Side-chain replacements in a nanobody against glutaredoxin

Our target was a glutaredoxin from Gammaproteobacteria.

Target sequence: MKLALHYYAACPFCQMVLRRLPELNIDVELRDVLSQPTFAQEQRQATGRSTVPCLRMESDDGTVSWMYESMDILQHLQKLAS

Starting nanobody, numbered sequentially along the chain: QLQLVESGGGLVQPGGSLRLSCEASGFIGNVPLDGWYRQAPGKQRELVAFILTGGGIYYADSVKGRFTISRDNAKNTVYLQMNSLRPEDTAIYYCAKFPGRTVDIDDDDYTYWGKGTPVTVSS

Co-folded model of the target and the binder:
């Protein structure tokens, strides 16, 4: 399972997720969508939405799924880490 | 129609204090997240602090322990108490109100922003 968080630093909802990541001891790639717009393009093409934060989840077979909302993202990451 | 007006900025010496106010007028009173941002010349606007309707509070590491965000819902006002000010805190300070729980990268469906209040910390 490969995990990536689409974010940017000034987004307050993104900060709600980012500040909790060190506590979870889980590998999440940090994708700043303002500095690298191609990440936002993939998200938009796949989901029809360009909001942040957004969690990208790639399974071992290459299947990609997407999760929105800071609280849902945190709850899911906590499950994966436990 | 929502208008946000910041006040309380000015010139202060290092170690001094200022209290910023953000007064909202118009239709939108309470939102899920009220924030304070700042922008120094030549730098990107950065998040300083926010407060959630449920009472959760965030501070950037650079201001933690020195700044305090609070809200008075009866006055539609959000405050930033800034103590132990440093020259690095020099910036224009903006308040913001976030009516949603996400931010759209591509669409200018905006966060509500104030016009800014300048703060200069200099001896």
């Amino acid at each position: 399972m490969k995990l990536a968080l689409h974010y940017y630093a000034a987004c307050p909802f993104c900060q709600m997720v980012l500040r909790r990541l060190p506590e979870l001891n889980i590998d999440v790639e940090l994708r700043d969508v303002l500095s690298q717009p191609t990440f936002a393009q993939e998200q938009r093409q796949a989901t029809g939405r360009s909001t942040v934060p957004c969690l990208r989840m790639e399974s071992d077979d290459g299947t990609v799924s997407w999760m929105y909302e800071s609280m849902d993202i945190l709850q899911h990451l906590q499950k994966l880490a436990s | 129609q929502l208008q946000l007006v910041e006040s309380g900025g000015g010139l202060v010496q290092p170690g001094g204090s200022l209290r910023l106010s953000c007064e909202a007028s118009g239709f939108i009173g309470n939102v899920p997240l009220d924030g304070w941002y700042r922008q120094a010349p030549g730098k990107q606007r950065e998040l300083v602090a926010f407060i959630l309707t449920g009472g959760g509070i965030y501070y950037a590491d650079s201001v933690k322990g020195r700044f305090t965000i609070s809200r008075d819902n009866a006055k539609n006002t959000v405050y930033l108490q800034m103590n132990s000010l440093r020259p690095e805190d020099t910036a224009i300070y903006y308040c913001a109100k976030f009516p949603g729980r996400t931010v759209d990268i591509d669409d200018d469906d905006y966060t509500y922003w104030g016009k800014g209040t300048p703060v200069t910390v200099s001896s």

Every structure and change in binding described here was predicted by computation, and none was measured.

The first round changed the binder's arginine 101 to tryptophan. In silico, this was expected to leave affinity about the same. Arg101, in CDR3, had formed a salt bridge with the target's Glu69, whereas the tryptophan lay against the target's Phe13 and Met16. The new hydrophobic contact may have roughly paid for the lost charge pair. The starting design remained the current lead.

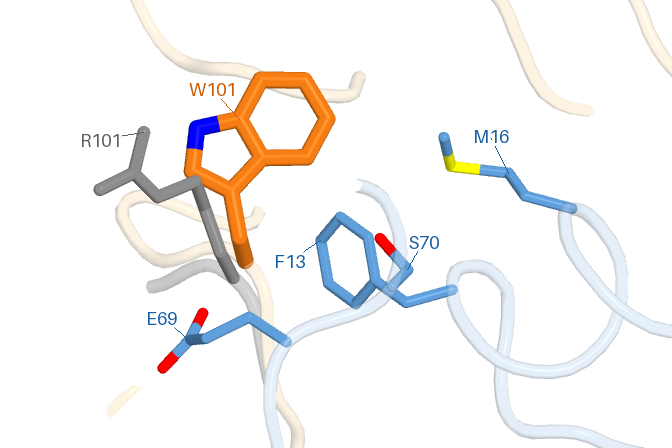
Arginine 101 (gray) to tryptophan (orange), with the target's Phe13, Met16, Glu69 and Ser70 in blue. Here and below, any dashes link polar atoms that lie close in one sampled model; only those that persist from model to model count as bonds in the text.

Round two changed phenylalanine 50 to leucine, in the binder's CDR2. The predicted effect on binding, judged against the current lead, was a large reduction. Phe50 had rested on Pro12 and Met16, in a helical part of the target. The leucine variant could not be placed reliably, so we can only infer that a smaller, branched side chain covered this surface less well than a ring.

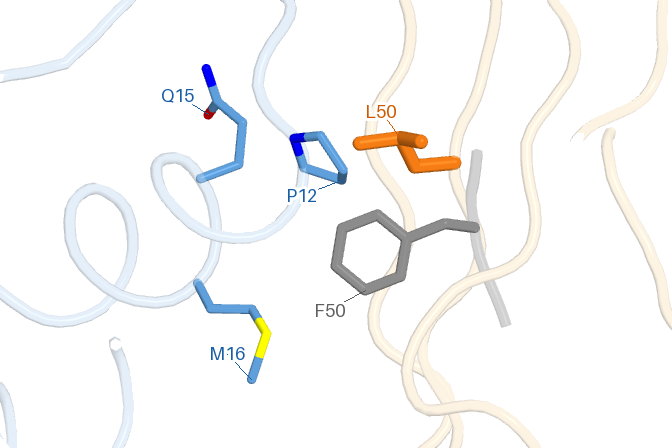
Phenylalanine 50 to leucine, with the target's Pro12, Gln15 and Met16.

Round three took phenylalanine 98 to tryptophan, in CDR3. Were the binder to adopt it, the predicted result would be a large loss of binding. Phe98 had sat against the target's Pro12 and Phe13. No dependable structure emerged for the variant, but the double ring may have been too bulky for that space.

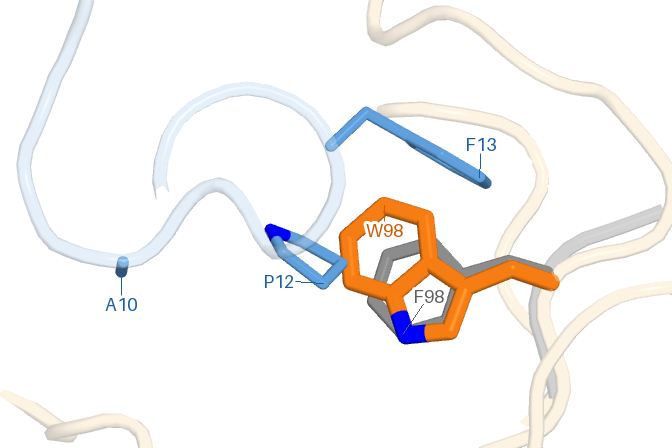
Phenylalanine 98 to tryptophan, with the target's Ala10, Pro12 and Phe13.

Round four changed leucine 33 to methionine, in the binder's CDR1. In silico, this was expected to lower affinity. Leu33 had also leaned on the target's Pro12 and Phe13. The variant's position on the target was uncertain, but since methionine is hydrophobic too, shape probably mattered here as well as greasiness.

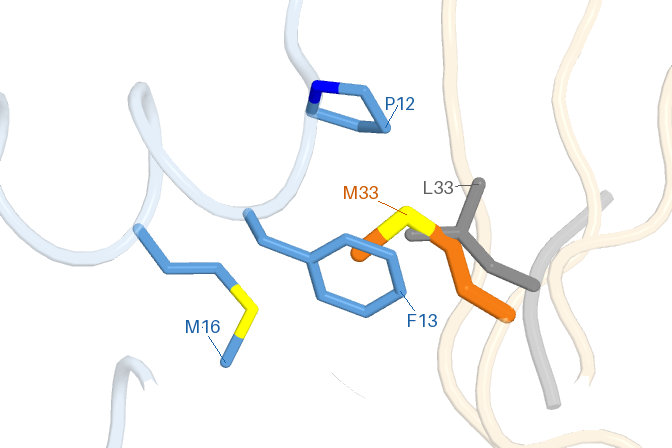
Leucine 33 to methionine, with the target's Pro12, Phe13 and Met16.

In round five the replacement was aspartate 104 to leucine, in the binder's CDR3. Against the current lead, its computed effect was a reduction in binding. Leucine preserved the aspartate's contact with the target's Thr51 but not its hydrogen bond to the target's Ser50, and the binder's Asp106 lost its own bond to that serine. The binder's Phe50 and Ile105 gained contact with the target's Gln15 and Thr51, respectively, which apparently did not make up for a greasy group beside a polar loop.

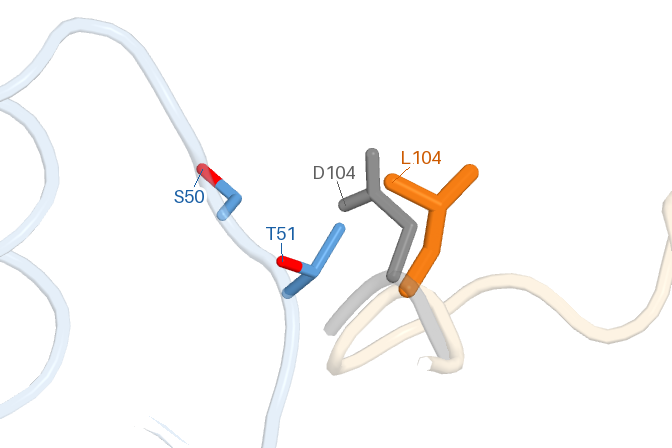
Aspartate 104 to leucine, with the target's Ser50 and Thr51.

Round six tried leucine 33 to isoleucine. Were the binder to take this on, the expected result would be weaker binding. There was no trustworthy model to show what became of the contacts with the target's Pro12 and Phe13. Isoleucine merely branches closer to the backbone, so together with methionine it suggested a preference for leucine's particular shape.

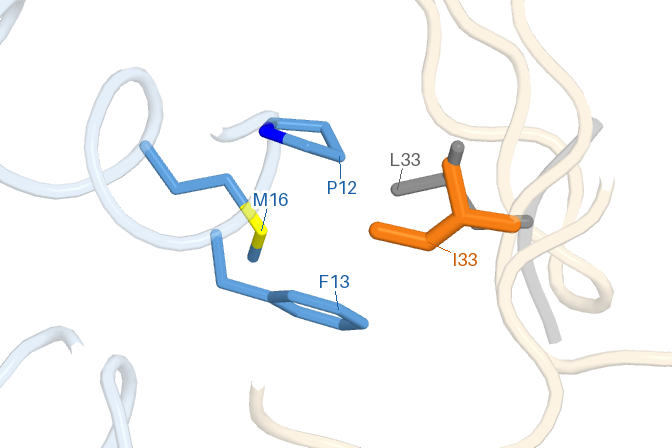
Leucine 33 to isoleucine, with the target's Pro12, Phe13 and Met16.

Round seven changed threonine 102 to glycine, in the binder's CDR3. In silico, this was expected to raise affinity. Threonine had pressed on the target's Thr51, while glycine only grazed that residue and the target's Phe13 and Val52. Nearby, the binder's Asp104 eased away from Thr51, and its Ile105 exchanged contact with Val52 for the target's Leu34. Glycine allows backbone angles that threonine resists, so the loop may have settled with less strain. This variant became the current lead.

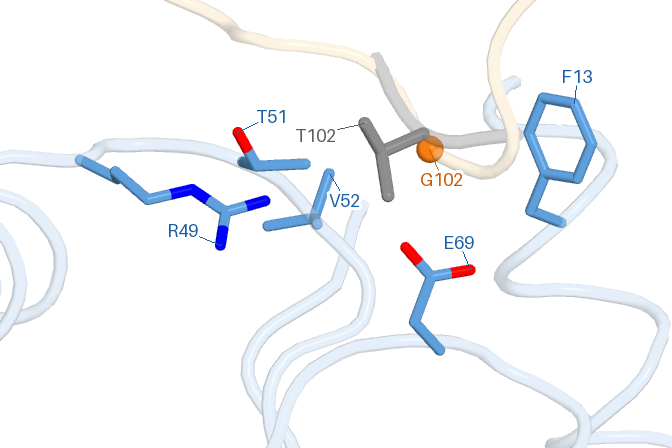
Threonine 102 to glycine, with the target's Phe13, Arg49, Thr51, Val52 and Glu69.

Round eight took threonine 111 to isoleucine, further along the binder's CDR3. Judged against the current lead, the predicted effect was an improvement in binding. Neither residue made lasting contact with the target, so the contacts did not explain the gain, though an influence on the loop's shape was possible. Ile111 was carried forward alongside Gly102.

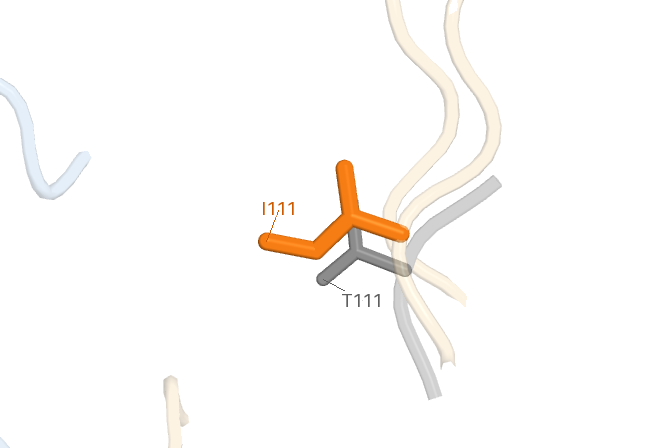
Threonine 111 to isoleucine, with no target residue near enough to draw.

Round nine changed phenylalanine 98 to aspartate. Were the binder to carry it, the computed result would be a severe loss of binding. The ring that had met the target's Pro12 and Phe13 was gone, and the complex could not be modelled with confidence. A short, charged side chain presumably offered that nonpolar patch little in return for the cost of shedding its water.

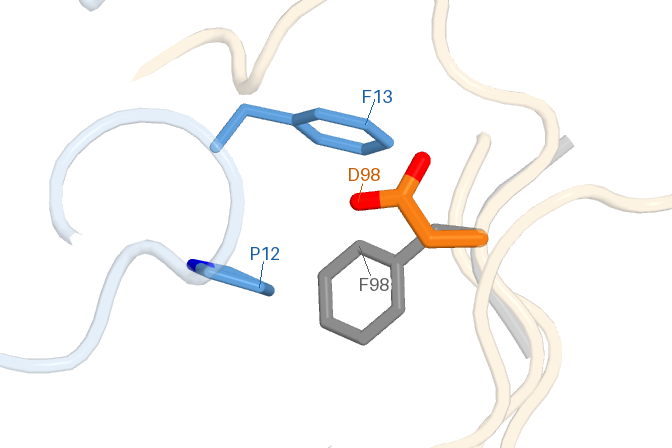
Phenylalanine 98 to aspartate, with the target's Pro12 and Phe13.

Round ten tried tyrosine 58 to phenylalanine, in the binder's CDR2. In silico, affinity was essentially unaltered. Removing the hydroxyl removed a hydrogen bond to the target's Gln15, and the binder's framework residue Leu47 lost touch with that glutamine. The ring itself stayed against Gln15, which suggested that the hydrogen bond added little. The current lead kept its tyrosine.

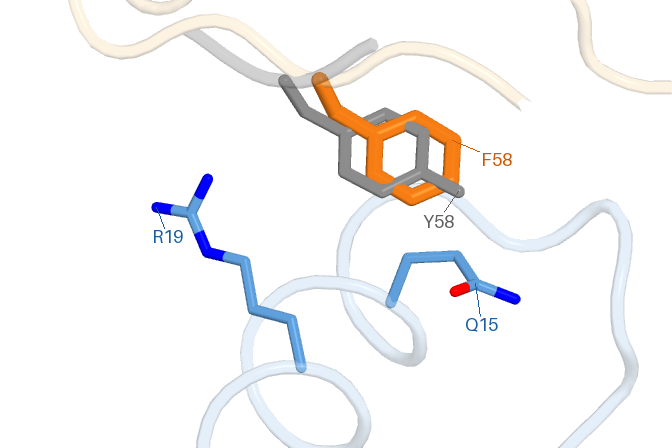
Tyrosine 58 to phenylalanine, with the target's Gln15 and Arg19.

Round eleven changed the binder's aspartate 104 to glutamate. Its modelled effect, relative to the current lead, was a reduction in binding. By now Asp104 only brushed the target's Ser50 and Thr51. Glutamate lay against Ser50 and hydrogen-bonded to both residues, including the serine's backbone, while the binder's Ile105 lost contact with the target's Leu34. The added bonds did not account for the outcome. Perhaps glutamate, like leucine before it, disturbed a loop better suited to the compact aspartate.

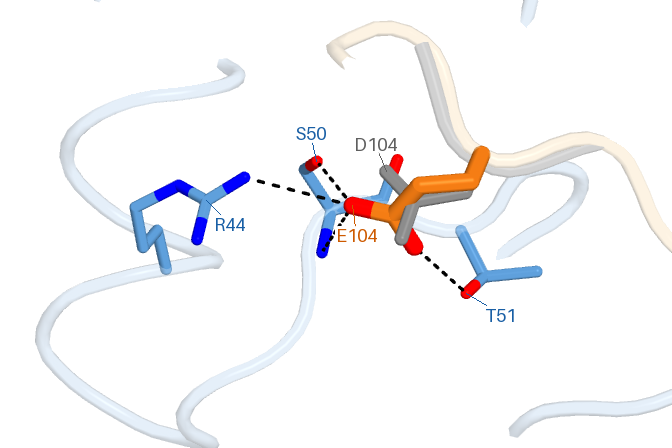
Aspartate 104 to glutamate, with the target's Arg44, Ser50 and Thr51.

Round twelve took isoleucine 105 to threonine, in CDR3. Were the binder to adopt it, the predicted result would be a loss of binding. Ile105 had nestled among the target's Tyr8, Val33, Leu34 and Ser50, its backbone bonded to that of Ser50. Threonine retained that bond and the contacts with Tyr8 and Val33, reached the target's Val52, and added a hydrogen bond to the Ser50 backbone. However, it no longer fitted closely against Leu34 or Ser50. This largely nonpolar site seemed to prefer the bigger hydrophobic residue.

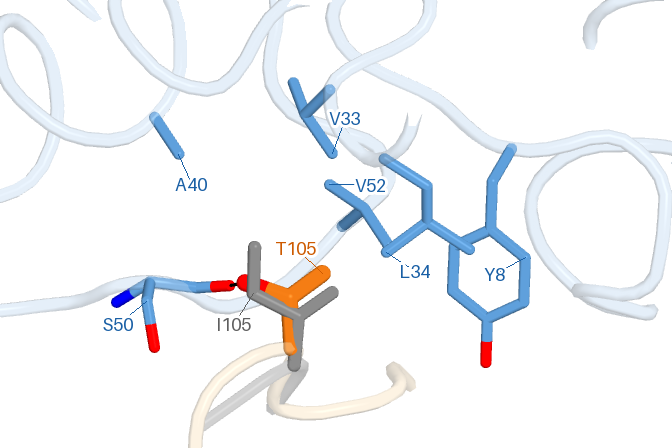
Isoleucine 105 to threonine, with the target's Tyr8, Val33, Leu34, Ala40, Ser50 and Val52.

Round thirteen changed the binder's phenylalanine 50 to tyrosine. In silico, this was not expected to shift affinity appreciably. Tyrosine covered the target's Pro12 and Met16 just as phenylalanine had. Set beside the leucine result, this suggested that the aromatic ring was what counted, with room for a hydroxyl. Phe50 stayed in the current lead.

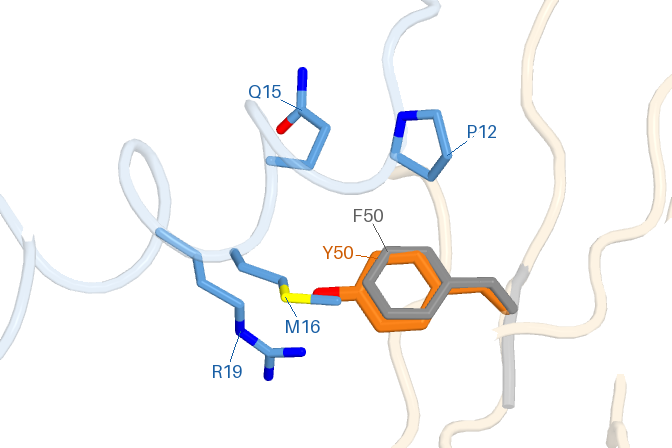
Phenylalanine 50 to tyrosine, with the target's Pro12, Gln15, Met16 and Arg19.

In round fourteen the replacement was aspartate 106 to arginine, in the binder's CDR3. Compared with the current lead, the predicted effect was reduced binding. Both side chains touched and hydrogen-bonded to the target's Ser50, but only aspartate formed a salt bridge with the target's Arg44. Losing that pairing, and bringing like charges near each other, was the likely cost.

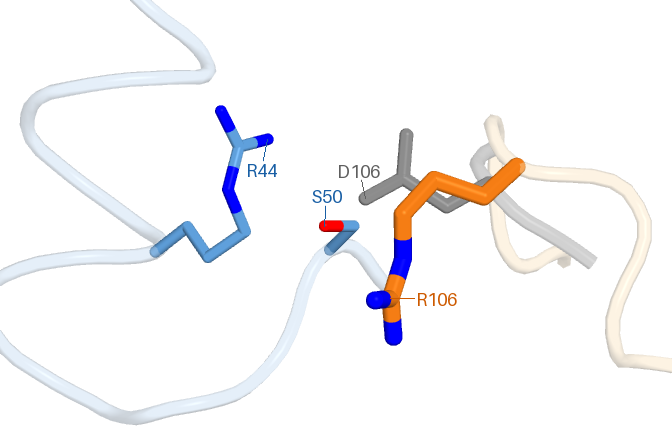
Aspartate 106 to arginine, with the target's Arg44 and Ser50.

Round fifteen tried phenylalanine 98 to tyrosine. Were the binder to take it on, the modelled result would be weaker binding. The ring still met the target's Pro12 and Phe13, but in the binder's framework, Tyr37 lost its close fit against the target's Ala10, and Leu47 parted from the target's Gln15. Making room for the hydroxyl may have nudged the interface, though at less cost than tryptophan or aspartate had brought.

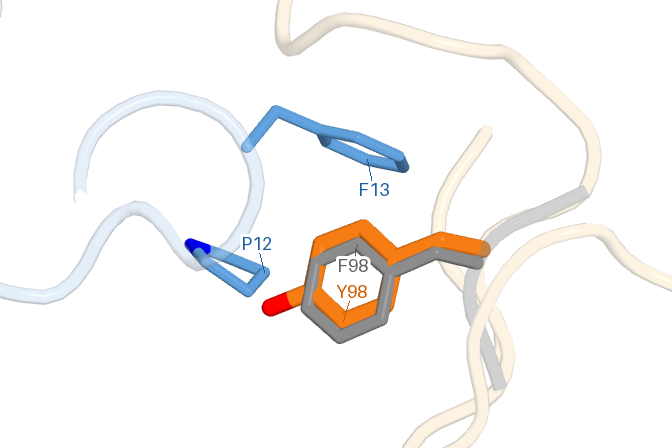
Phenylalanine 98 to tyrosine, with the target's Pro12 and Phe13.

Round sixteen changed valine 103 to serine, in the binder's CDR3. In silico, this was expected to lower affinity sharply. Val103 had tucked against the target's Tyr8, Cys11 and Phe13, with a hydrogen bond between its backbone and that of the target's Val52. Serine kept all but the Phe13 contact, and the binder's Ile105 drew away from the target's Leu34. So large a penalty probably reflected placing a small polar group in hydrophobic surroundings, more than any single lost contact.

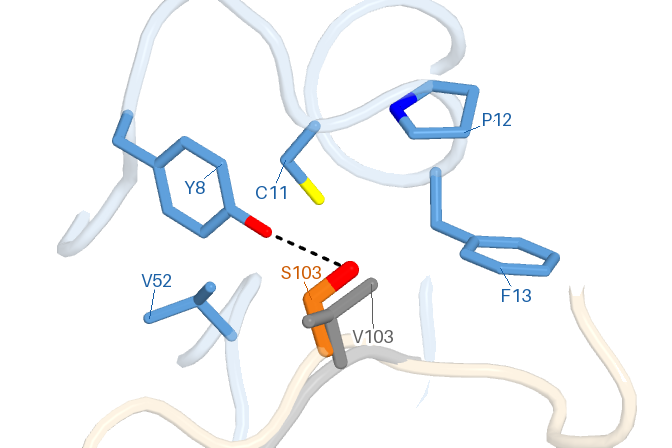
Valine 103 to serine, with the target's Tyr8, Cys11, Pro12, Phe13 and Val52.

Round seventeen took glycine 100 to arginine, in the binder's CDR3. The predicted effect on binding, judged against the current lead, was an improvement. Like glycine, arginine only skimmed the target's Phe13. Around it, though, the binder's Pro32 and Arg101 came to rest on Phe13, while its Val103 left that ring and its Ile105 left the target's Leu34. The benefit may therefore have been indirect, through a rearrangement of the loops. This variant became the current lead.

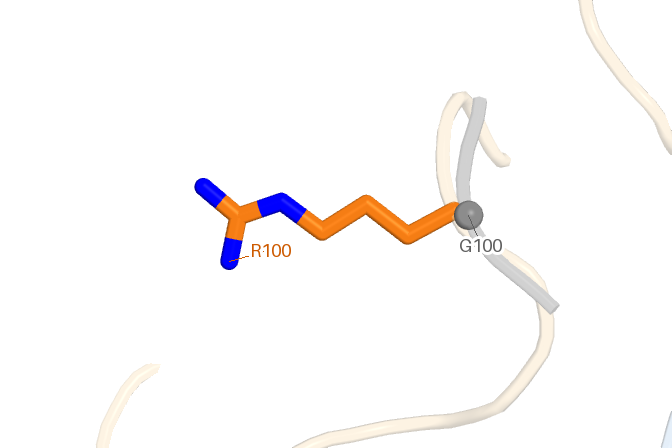
Glycine 100 to arginine, with no target residue near enough to draw.

The best design overall thus combined glycine 100 to arginine, threonine 102 to glycine and threonine 111 to isoleucine. It ranked far above the starting nanobody in predicted binding, and its interface was modelled with confidence.

Its sequence: QLQLVESGGGLVQPGGSLRLSCEASGFIGNVPLDGWYRQAPGKQRELVAFILTGGGIYYADSVKGRFTISRDNAKNTVYLQMNSLRPEDTAIYYCAKFPRRGVDIDDDDYIYWGKGTPVTVSS

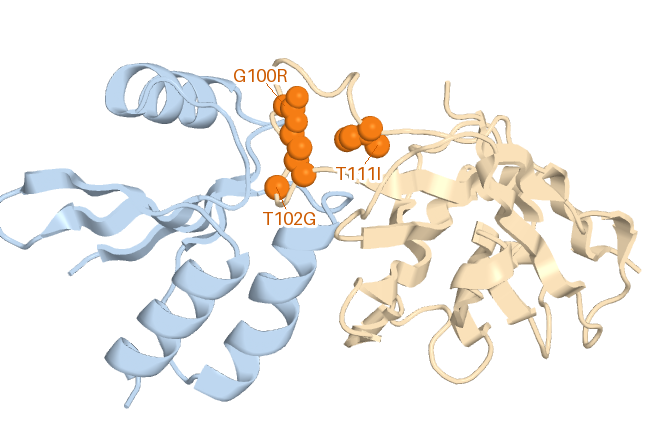
The whole final complex, with the target in pale blue, the binder in pale orange and the side chains that differ from the start as orange spheres.

So what did this target want from a binder? The predictions favored closely fitted hydrophobic cover for the target's Pro12, Phe13 and Met16. On the binder, that meant leucine at 33 over methionine or isoleucine, an aromatic ring at 50, and phenylalanine at 98, where even an added hydroxyl was penalized. The binder's Pro32, Tyr37, Leu47, Leu52 and Ile57 also contacted this region but were never varied. At binder position 58, a ring against the target's Gln15 served about equally with or without its hydrogen bond, and position 101 tolerated arginine or tryptophan.

Along CDR3, the predictions favored hydrophobic Val103 and Ile105, with their backbones bonded to the target's Val52 and Ser50, a short aspartate at 104, and a negative charge at 106 facing the target's Arg44. They also favored the binder's Arg100, Gly102 and Ile111, which had little or no direct contact and may have worked through the shape of the loop. What they argued against was extra bulk or a negative charge at 98, losing the ring at 50, small polar side chains at 103 and 105, a positive charge at 106, and assuming that another hydrogen bond would make a better design.